# Fitting a minibinder to a four-helix bundle

The surface this binder covers combines the sides of several helices, a short connecting loop and the target's N-terminal segment. The target is a four-helix bundle protein from Bacteroidota, possibly one domain of a longer chain.

Target sequence: MYTTSLLQRTFQFAVAVAKAMQLLQHDIINKVFIHQLVKASSSVGANYRATQRAKSTNDFLNKLKIVEEEADKCIFFLDLIQELNPAHASLLQPLKQEATEILKMIVTAINKIRQQKK

The 65-residue minibinder meets it mainly through its second and third helices.

Starting binder sequence: DESLLEELREKFKRALKEKEPYKAFRGLNQTQEELAEAAKDPENKGFKEAFSEVDAAHYAVFFAD

Structure prediction before any mutation:
């Protein structure tokens, strides 16, 4: 039985990204993209957590839009890093799958809430 | 503890009645987190099932097409 909420899931995604990036070669080029990915994945978790303190539905939507943008960045930088580090594809593909699932959930939530606002 | 389980089921019902989406979302999340914490003790029966019910409702309201 699964007992992990999306709040915990987004936190664990940021942890998993950080751990995976520690396993890559940190040459000059990789460091640039690793920095961007770690920043974006941390922002996914932090901004999703911040939705819990939203003061209005508009504030809530704005925070979800930030999560959407940062999740999309995660997918882009994961693709870049995999392209430059193809030997690590098995490490990176599960992270891309999780980022893609998070993105889909967030987009759906935004659309539903916009419809409920009328 | 059955009294905690009933309290959390009532919290779930209150969250579903919220008219403002962000309050419903927050209430469902808080209820999920409390159920998950209680479910860590294997002697606490019914908390995993309640978590699954809340999670399914949260998914249906906010995350399903």
């Amino acid at each position: 039985m699964y007992t992990t909420s999306l709040l915990q899931r987004t936190f664990q995604f940021a942890v998993a990204v950080a751990k995976a990036m520690q396993l890559l070669q940190h040459d000059i080029i990789n460091k640039v993209f690793i920095h961007q990915l770690v920043k974006a994945s941390s922002s996914v978790g932090a901004n999703y957590r911040a939705t819990q303190r939203a003061k209005s539905t508009n504030d809530f939507l704005n925070k979800l839009k930030i999560v959407e943008e940062e999740a999309d960045k995660c997918i882009f930088f994961l693709d870049l890093i995999q392209e430059l580090n193809p030997a690590h594809a098995s490490l990176l593909q599960p992270l891309k799958q999780e980022a893609t699932e998070i993105l889909k959930m967030i987009v759906t939530a935004i659309n539903k809430i916009r419809q409920q606002k009328k | 503890d059955e009294s905690l389980l009933e309290e959390l089921r009532e919290k779930f019902k209150r969250a579903l009645k919220e008219k403002e989406p962000y309050k419903a979302f927050r209430g469902l999340n808080q209820t999920q987190e409390e159920l998950a914490e209680a479910a860590k003790d294997p002697e606490n029966k019914g908390f995993k099932e309640a978590f699954s019910e809340v999670d399914a409702a949260h998914y249906a309201v906010f995350f399903a097409d």

Every structure and binding effect described here is a computational prediction, not a measurement. Each trial modifies the working design, meaning the best so far, and is compared with it.

## Trial 1

Binder Ala60, in helix 3, hydrogen-bonds through its backbone to target Lys112. What does Ala60Met do to the interaction?

Result: Nothing notable; the predicted interaction holds. Methionine keeps the same bond, which probably depends little on the side chain. The working design retains alanine.

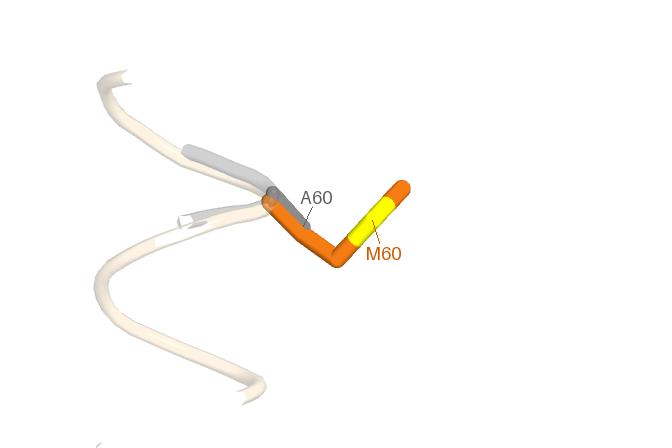
Ala60Met, with the old side chain gray and the new one orange; target residues, blue in close-ups, are too distant to appear here. Each close-up shows one of several predicted models, with close polar atoms joined by dashes; a bond that most other predictions lack is treated as absent in the text.

## Trial 2

In helix 2, binder Tyr22 lies against target Ala54, Lys55, Ser56, Thr57 and Phe60 and hydrogen-bonds to the Lys55 backbone. Binder Gln32 touches target Ser5. Would Tyr22Thr with Gln32Trp be a step backward?

Result: Yes, predicted binding worsens, and the pair is dropped. The variant cannot be placed reliably on the target. Losing a well-packed aromatic ring is a plausible cause, but the bulky tryptophan may also contribute.

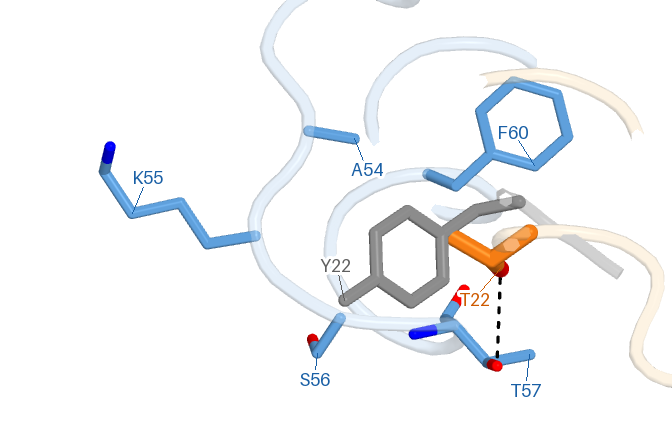
Tyr22Thr beside target Ala54, Lys55, Ser56, Thr57 and Phe60.

## Trial 3

Binder Glu20, in the loop before helix 2, just grazes target Thr57. If Glu20Tyr is introduced, what happens to binding?

Result: Predicted binding decreases, so glutamate stays. With no dependable bound arrangement, contacts cannot explain the loss. A large ring may fit poorly in this loop.

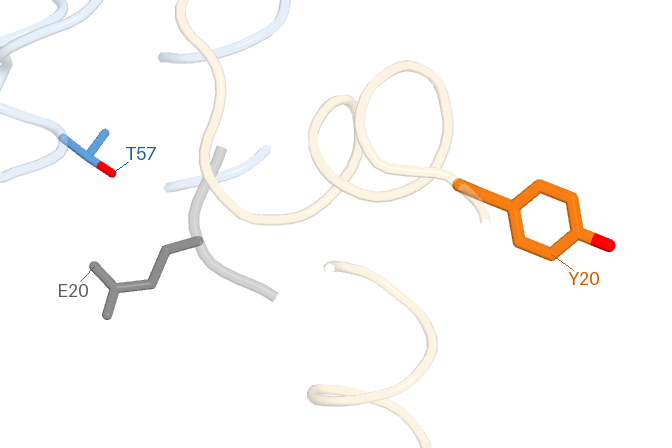
Glu20Tyr, overlaid on the earlier design's pose, near target Thr57.

## Trial 4

Binder Pro21 opens helix 2 and rests against target Thr57 and Ile113, while the backbone of binder Ala60 bonds to target Lys112. How does predicted affinity change with Pro21Gly and Ala60Ser?

Result: Predicted affinity falls, and neither is kept. The new contacts are uncertain. Glycine adds flexibility and serine favors helices less than alanine does, so either could unsettle the binding face.

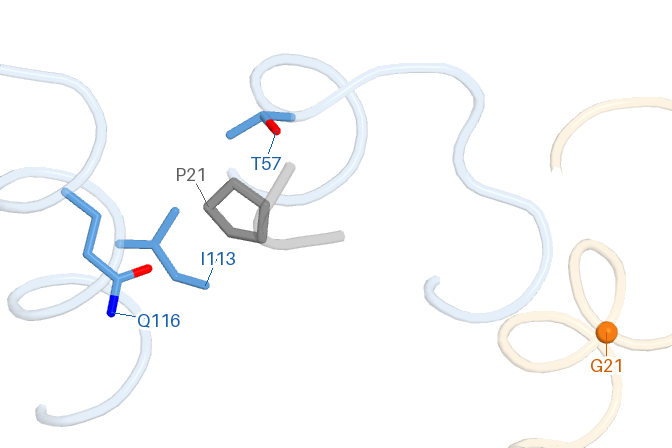
Pro21Gly, overlaid on the earlier design's pose, with target Thr57, Ile113 and Gln116.

## Trial 5

Binder Phe63, at the end of helix 3, nestles among target Leu6, Met105 and Ala109. What does Phe63Met do to the interaction?

Result: It loosens the predicted interaction and is discarded. No clear binding geometry emerges. Methionine is also hydrophobic, but its flexible chain probably covers this nonpolar patch less well than a flat ring.

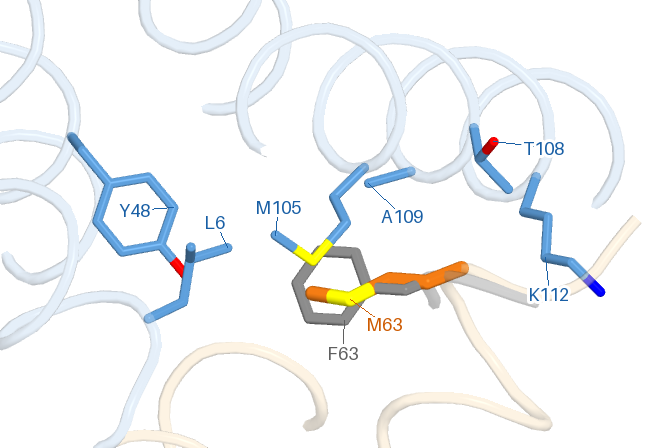
Phe63Met among target Leu6, Tyr48, Met105, Thr108, Ala109 and Lys112.

## Trial 6

Binder Phe62 touches target Ile113 and shares a backbone hydrogen bond with target Ala109, while binder Phe63 occupies the patch just described. Would Phe62Leu with Phe63Ser be a step backward?

Result: Yes, modelled binding worsens, and both phenylalanines stay. The variant's placement is unresolved. A small polar serine seems ill suited to that patch, though its effect cannot be separated from the leucine's.

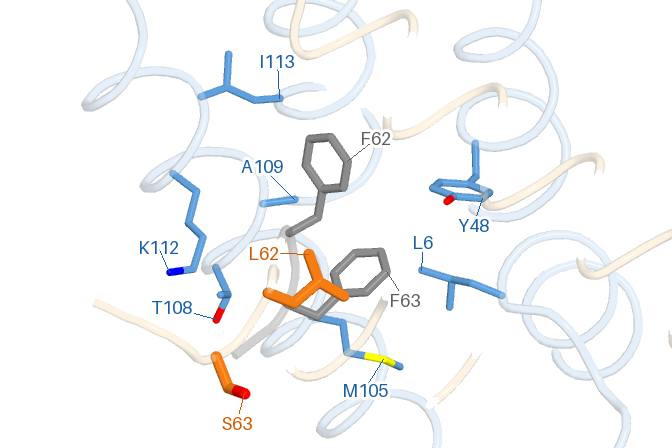
Phe62Leu and Phe63Ser near target Leu6, Met105, Ala109 and Ile113.

## Trial 7

Binder Arg26, in helix 2, leans on target Gln52. If Arg26Gln is introduced, what happens to binding?

Result: Predicted binding increases greatly, and Arg26Gln enters the working design. The glutamine hydrogen-bonds to the backbone of target Thr51, Gln52 and Ala54. It still touches Gln52 and also bonds to it through its own backbone, while binder Tyr22 loses contact with target Ala54. A helix end exposes backbone groups that lack partners, and a compact amide, able to both donate and accept hydrogen bonds, probably matches them better than a long arginine.

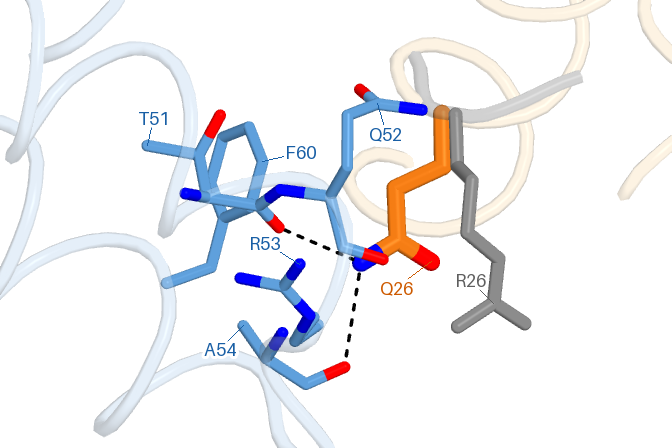
Arg26Gln with target Thr51, Gln52, Arg53, Ala54 and Phe60.

## Trial 8

The binder's loop residue Glu20 now has no consistent contact with the target. How does predicted affinity change with Glu20Pro?

Result: Predicted affinity rises, and the substitution is carried forward. Proline only brushes target Thr57, but binder Tyr22 gains a hydrogen bond to the backbone of target Ser56. The benefit is probably indirect: proline restricts the loop and may hold the start of helix 2 in position.

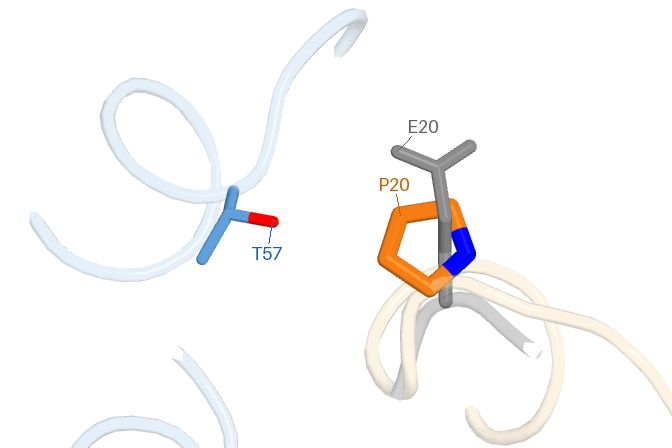
Glu20Pro beside target Thr57.

## Trial 9

In the working design, binder Pro21 sits against target Gln116. What does Pro21Glu do to the interaction?

Result: It loosens the predicted interaction sharply, so proline stays. No trustworthy contacts can be read. The rigid ring may shape the entrance to helix 2 in a way that neither glutamate nor the earlier glycine can.

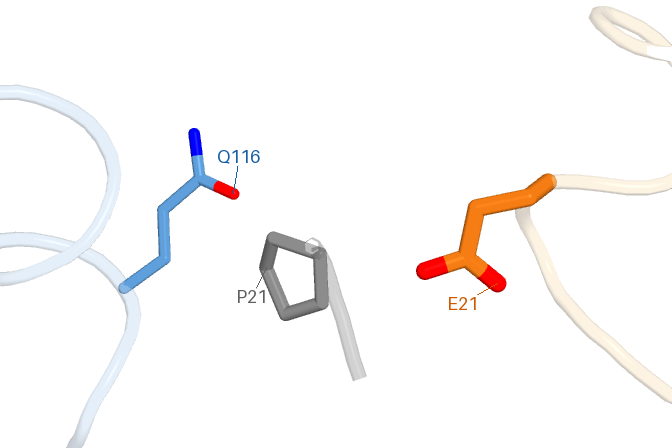
Pro21Glu, overlaid on the earlier design's pose, near target Gln116.

## Trial 10

Binder Tyr22 hydrogen-bonds to the backbone of target Lys55 and Ser56 and lies against both, as well as Thr57 and Phe60. In helix 3, the backbone of binder Val61 bonds to target Lys112. Would Tyr22Phe with Val61Lys be a step backward?

Result: Yes, predicted binding worsens greatly, and the pair is rejected. The complex is poorly defined. The cause could be the missing hydroxyl, a new positive charge near target Lys112, or both.

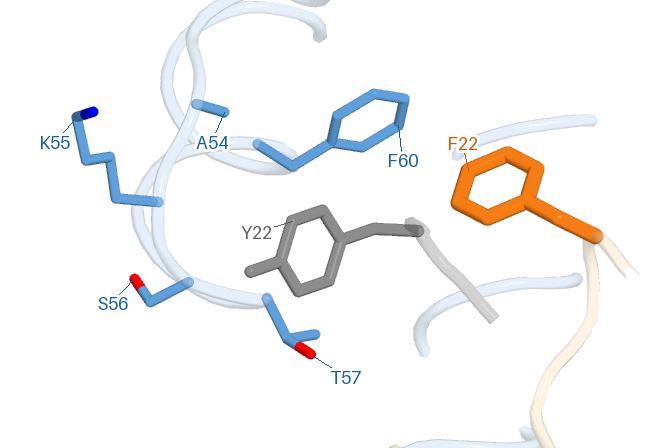
Tyr22Phe, overlaid on the earlier design's pose, with target Ala54 through Thr57 and Phe60.

## Trial 11

Binder Tyr22 offers the same target loop both a ring and a hydroxyl. If Tyr22Phe is introduced alone, what happens to binding?

Result: Predicted binding stays about level, and the working design keeps tyrosine. Phenylalanine gives up the hydrogen bonds but still touches target Lys55, Ser56, Thr57 and Phe60. The ring therefore seems to matter most, which points to Val61Lys, alone or in combination, as the problem in trial 10.

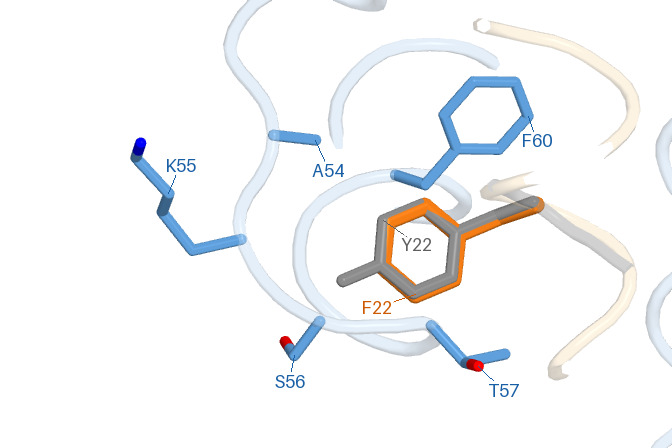
Tyr22Phe beside target Ala54, Lys55, Ser56, Thr57 and Phe60.

## Trial 12

Binder Ala64, just beyond helix 3, bonds through its backbone to target Lys112. How does predicted affinity change with Ala64Thr?

Result: Predicted affinity holds roughly steady, and alanine remains. Threonine preserves that bond, although binder Ala60 and Val61 lose theirs to the same lysine. The full set appears not to be essential.

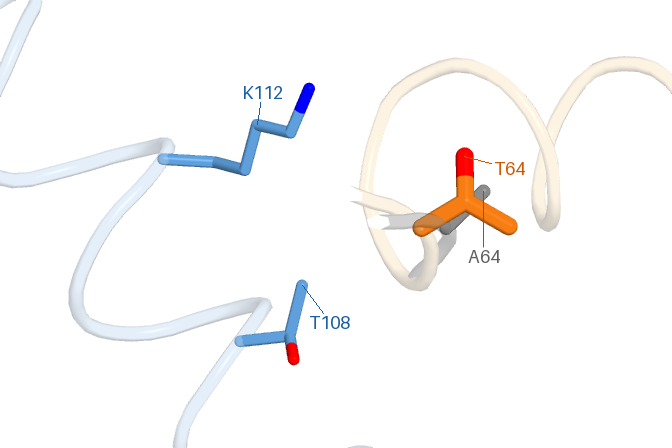
Ala64Thr near target Thr108 and Lys112.

## Trial 13

Binder Tyr22 covers target Lys55 through Thr57 and Phe60. One helical turn along, binder Phe25 meets target Tyr48 and Phe60. What do Tyr22Trp and Phe25Leu together do to the interaction?

Result: They loosen the modelled interaction severely and are set aside. No reliable bound structure results. Tryptophan may be too large for its site, or leucine too small for its own; this pairing cannot tell which.

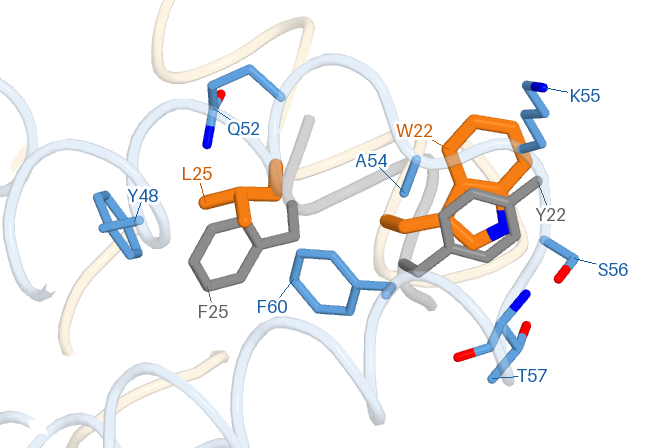
Tyr22Trp and Phe25Leu with target Tyr48, Gln52, Ala54 through Thr57 and Phe60.

## Trial 14

In helix 3, binder Ser52 skims target Tyr2 and Thr3, and binder Asp55 lightly touches target Thr3, Thr4 and Ser5. Would Ser52Gln with Asp55Asn be a step backward?

Result: No, it is a predicted step forward, and both join the working design. Binder Gln52 rests against target Tyr2 and Thr3, while binder Asn55 touches Tyr2 and hydrogen-bonds to the backbone of target Tyr2 and Thr4. Binder Ala56 and Tyr59 also gather around that tyrosine, though binder Glu33 loses its bond to target Ser5. The amides seem to secure the target's N-terminal segment, but neither can be credited alone.

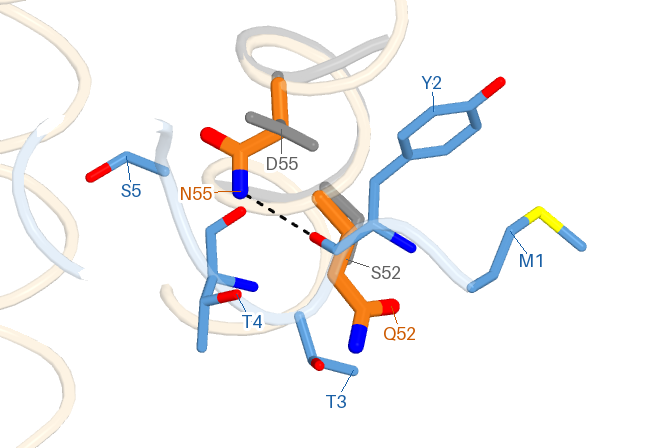
Ser52Gln and Asp55Asn alongside target Met1 through Ser5.

## Trial 15

Binder Lys19, in the loop before helix 2, makes no lasting target contact. Binder Tyr22 still bonds to target Lys55 and Ser56 and touches Thr57 and Phe60. If Lys19Pro and Tyr22Phe are introduced together, what happens to binding?

Result: Predicted binding decreases steeply, and neither is adopted. Proline makes no steady contact, and phenylalanine keeps the packing without the hydrogen bonds. Binder Tyr59 gains contacts with target Thr4 through Leu6, while binder Gln26, Phe51 and Gln52 lose some of theirs. Since Tyr22Phe is tolerated in trial 11, suspicion falls on the proline.

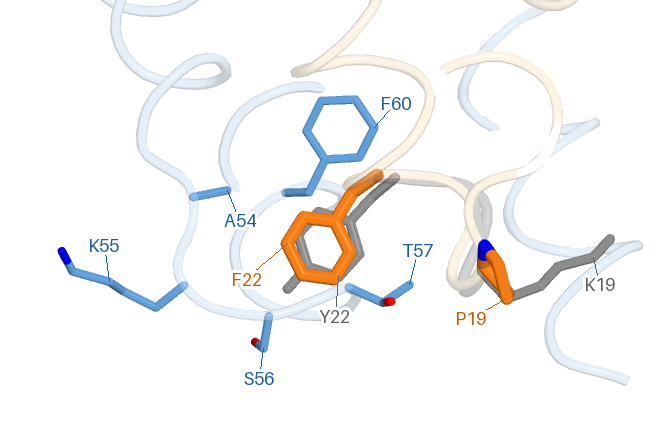
Lys19Pro and Tyr22Phe with target Ala54 through Thr57 and Phe60.

## Trial 16

Binder Lys19 has no regular partner on the target. How does predicted affinity change with Lys19Pro alone?

Result: Predicted affinity falls sharply, so lysine stays. Proline also finds no partner, yet binder Tyr22 loses its bond to target Ser56, and binder Asn55 and Ala56 stop packing against target Tyr2. New hydrogen bonds from binder Asn29 to target Gln52, and from binder Tyr59 to target Thr4 and Arg9, do not compensate. Proline here probably forces a loop shape that shifts the binding helices.

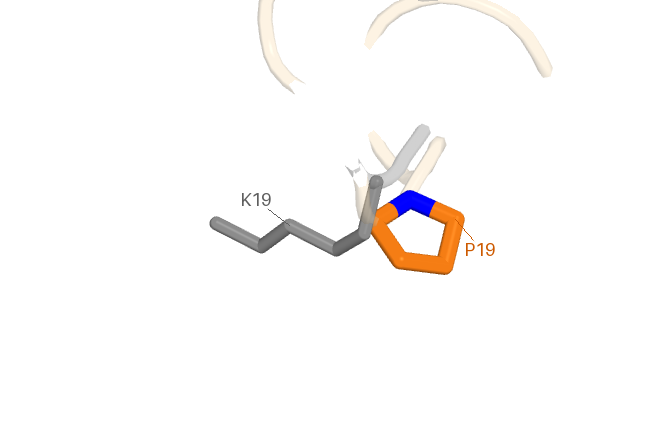
Lys19Pro, with no target residue near enough to draw.

## Trial 17

Binder Tyr22 bonds to the target's loop, binder Phe25 reaches target Tyr48, and both touch target Phe60. Would Tyr22Phe with Phe25Leu be a step backward?

Result: Yes, computed binding worsens greatly, and the working design is unchanged. Binder Phe22 keeps the packing but not the hydrogen bonds, while Leu25 retains target Phe60 and loses Tyr48. Contacts also shift around the target's N-terminus. Given trial 11, leucine is the likelier cause.

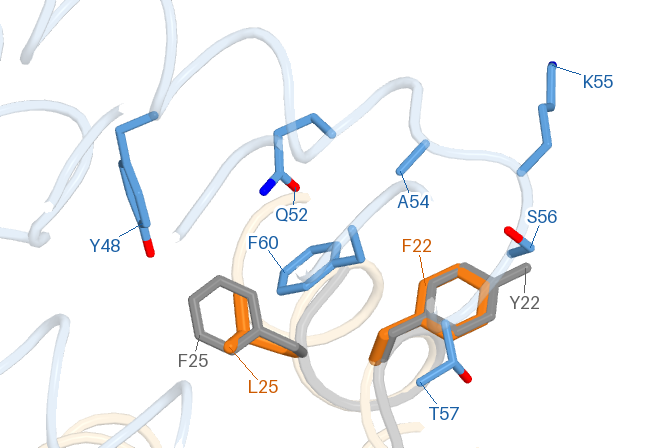
Tyr22Phe and Phe25Leu with target Tyr48, Gln52, Ala54 through Thr57 and Phe60.

## Trial 18

Binder Phe25 spans the rings of target Tyr48 and Phe60. What does Phe25Leu alone do to the interaction?

Result: It loosens the predicted interaction greatly and is not kept. Leucine again touches target Phe60 but misses Tyr48. Binder Asn29 gains contacts and binder Glu33 forms a salt bridge with target Arg49, while binder Gln26, Gln52 and Asn55 lose some of their hold. Hydrophobicity alone seems insufficient where a ring's reach and flatness are needed.

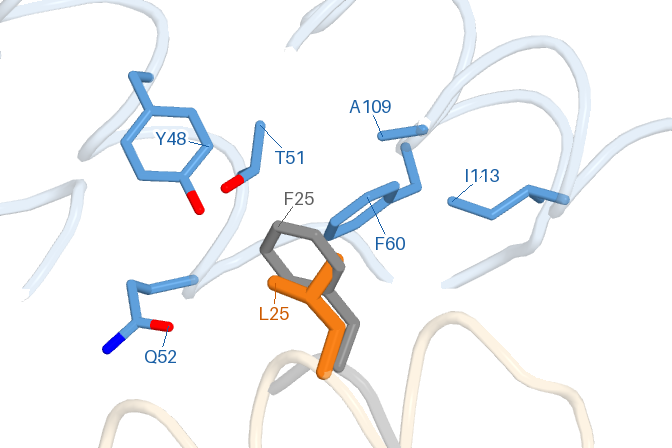
Phe25Leu among target Tyr48, Thr51, Gln52, Phe60, Ala109 and Ile113.

## What this target wants from a binder

The best design comes from trial 14. It carries Glu20Pro, Arg26Gln, Ser52Gln and Asp55Asn, and is predicted to bind far better than the start, with a confidently modelled interface.

Final binder sequence: DESLLEELREKFKRALKEKPPYKAFQGLNQTQEELAEAAKDPENKGFKEAFQEVNAAHYAVFFAD

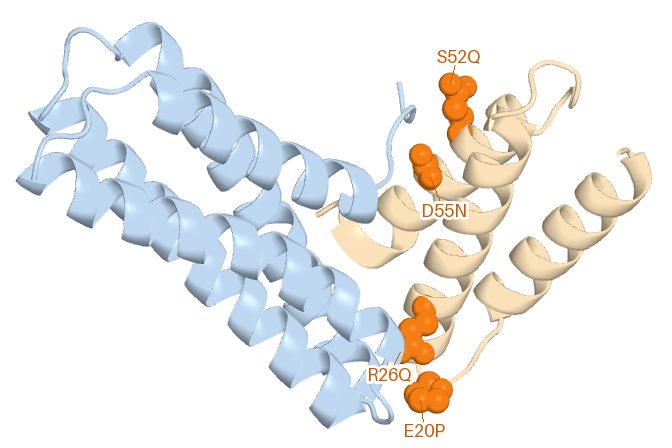
The whole final complex, with the target pale blue, the binder pale orange and side chains that differ from the start as orange spheres.

The predictions favor aromatic anchors on the binder: Phe25 across target Tyr48 and Phe60, Phe63 against target Leu6, Met105 and Ala109, and tyrosine or phenylalanine at position 22 along the target's loop.

They also favor neutral amides where the target exposes its backbone. Binder Gln26 serves the helix end around target Thr51 to Ala54, and binder Gln52 and Asn55, as a pair, hold target Tyr2 to Thr4. Proline suits binder positions 20 and 21. Positions 60 and 64, which meet target Lys112 through their backbones, tolerate methionine and threonine respectively without benefit.

The predictions argue against replacing the anchor rings with nonaromatic side chains, and against proline at binder position 19, tyrosine at 20, glutamate at 21 and, less certainly, lysine at 61.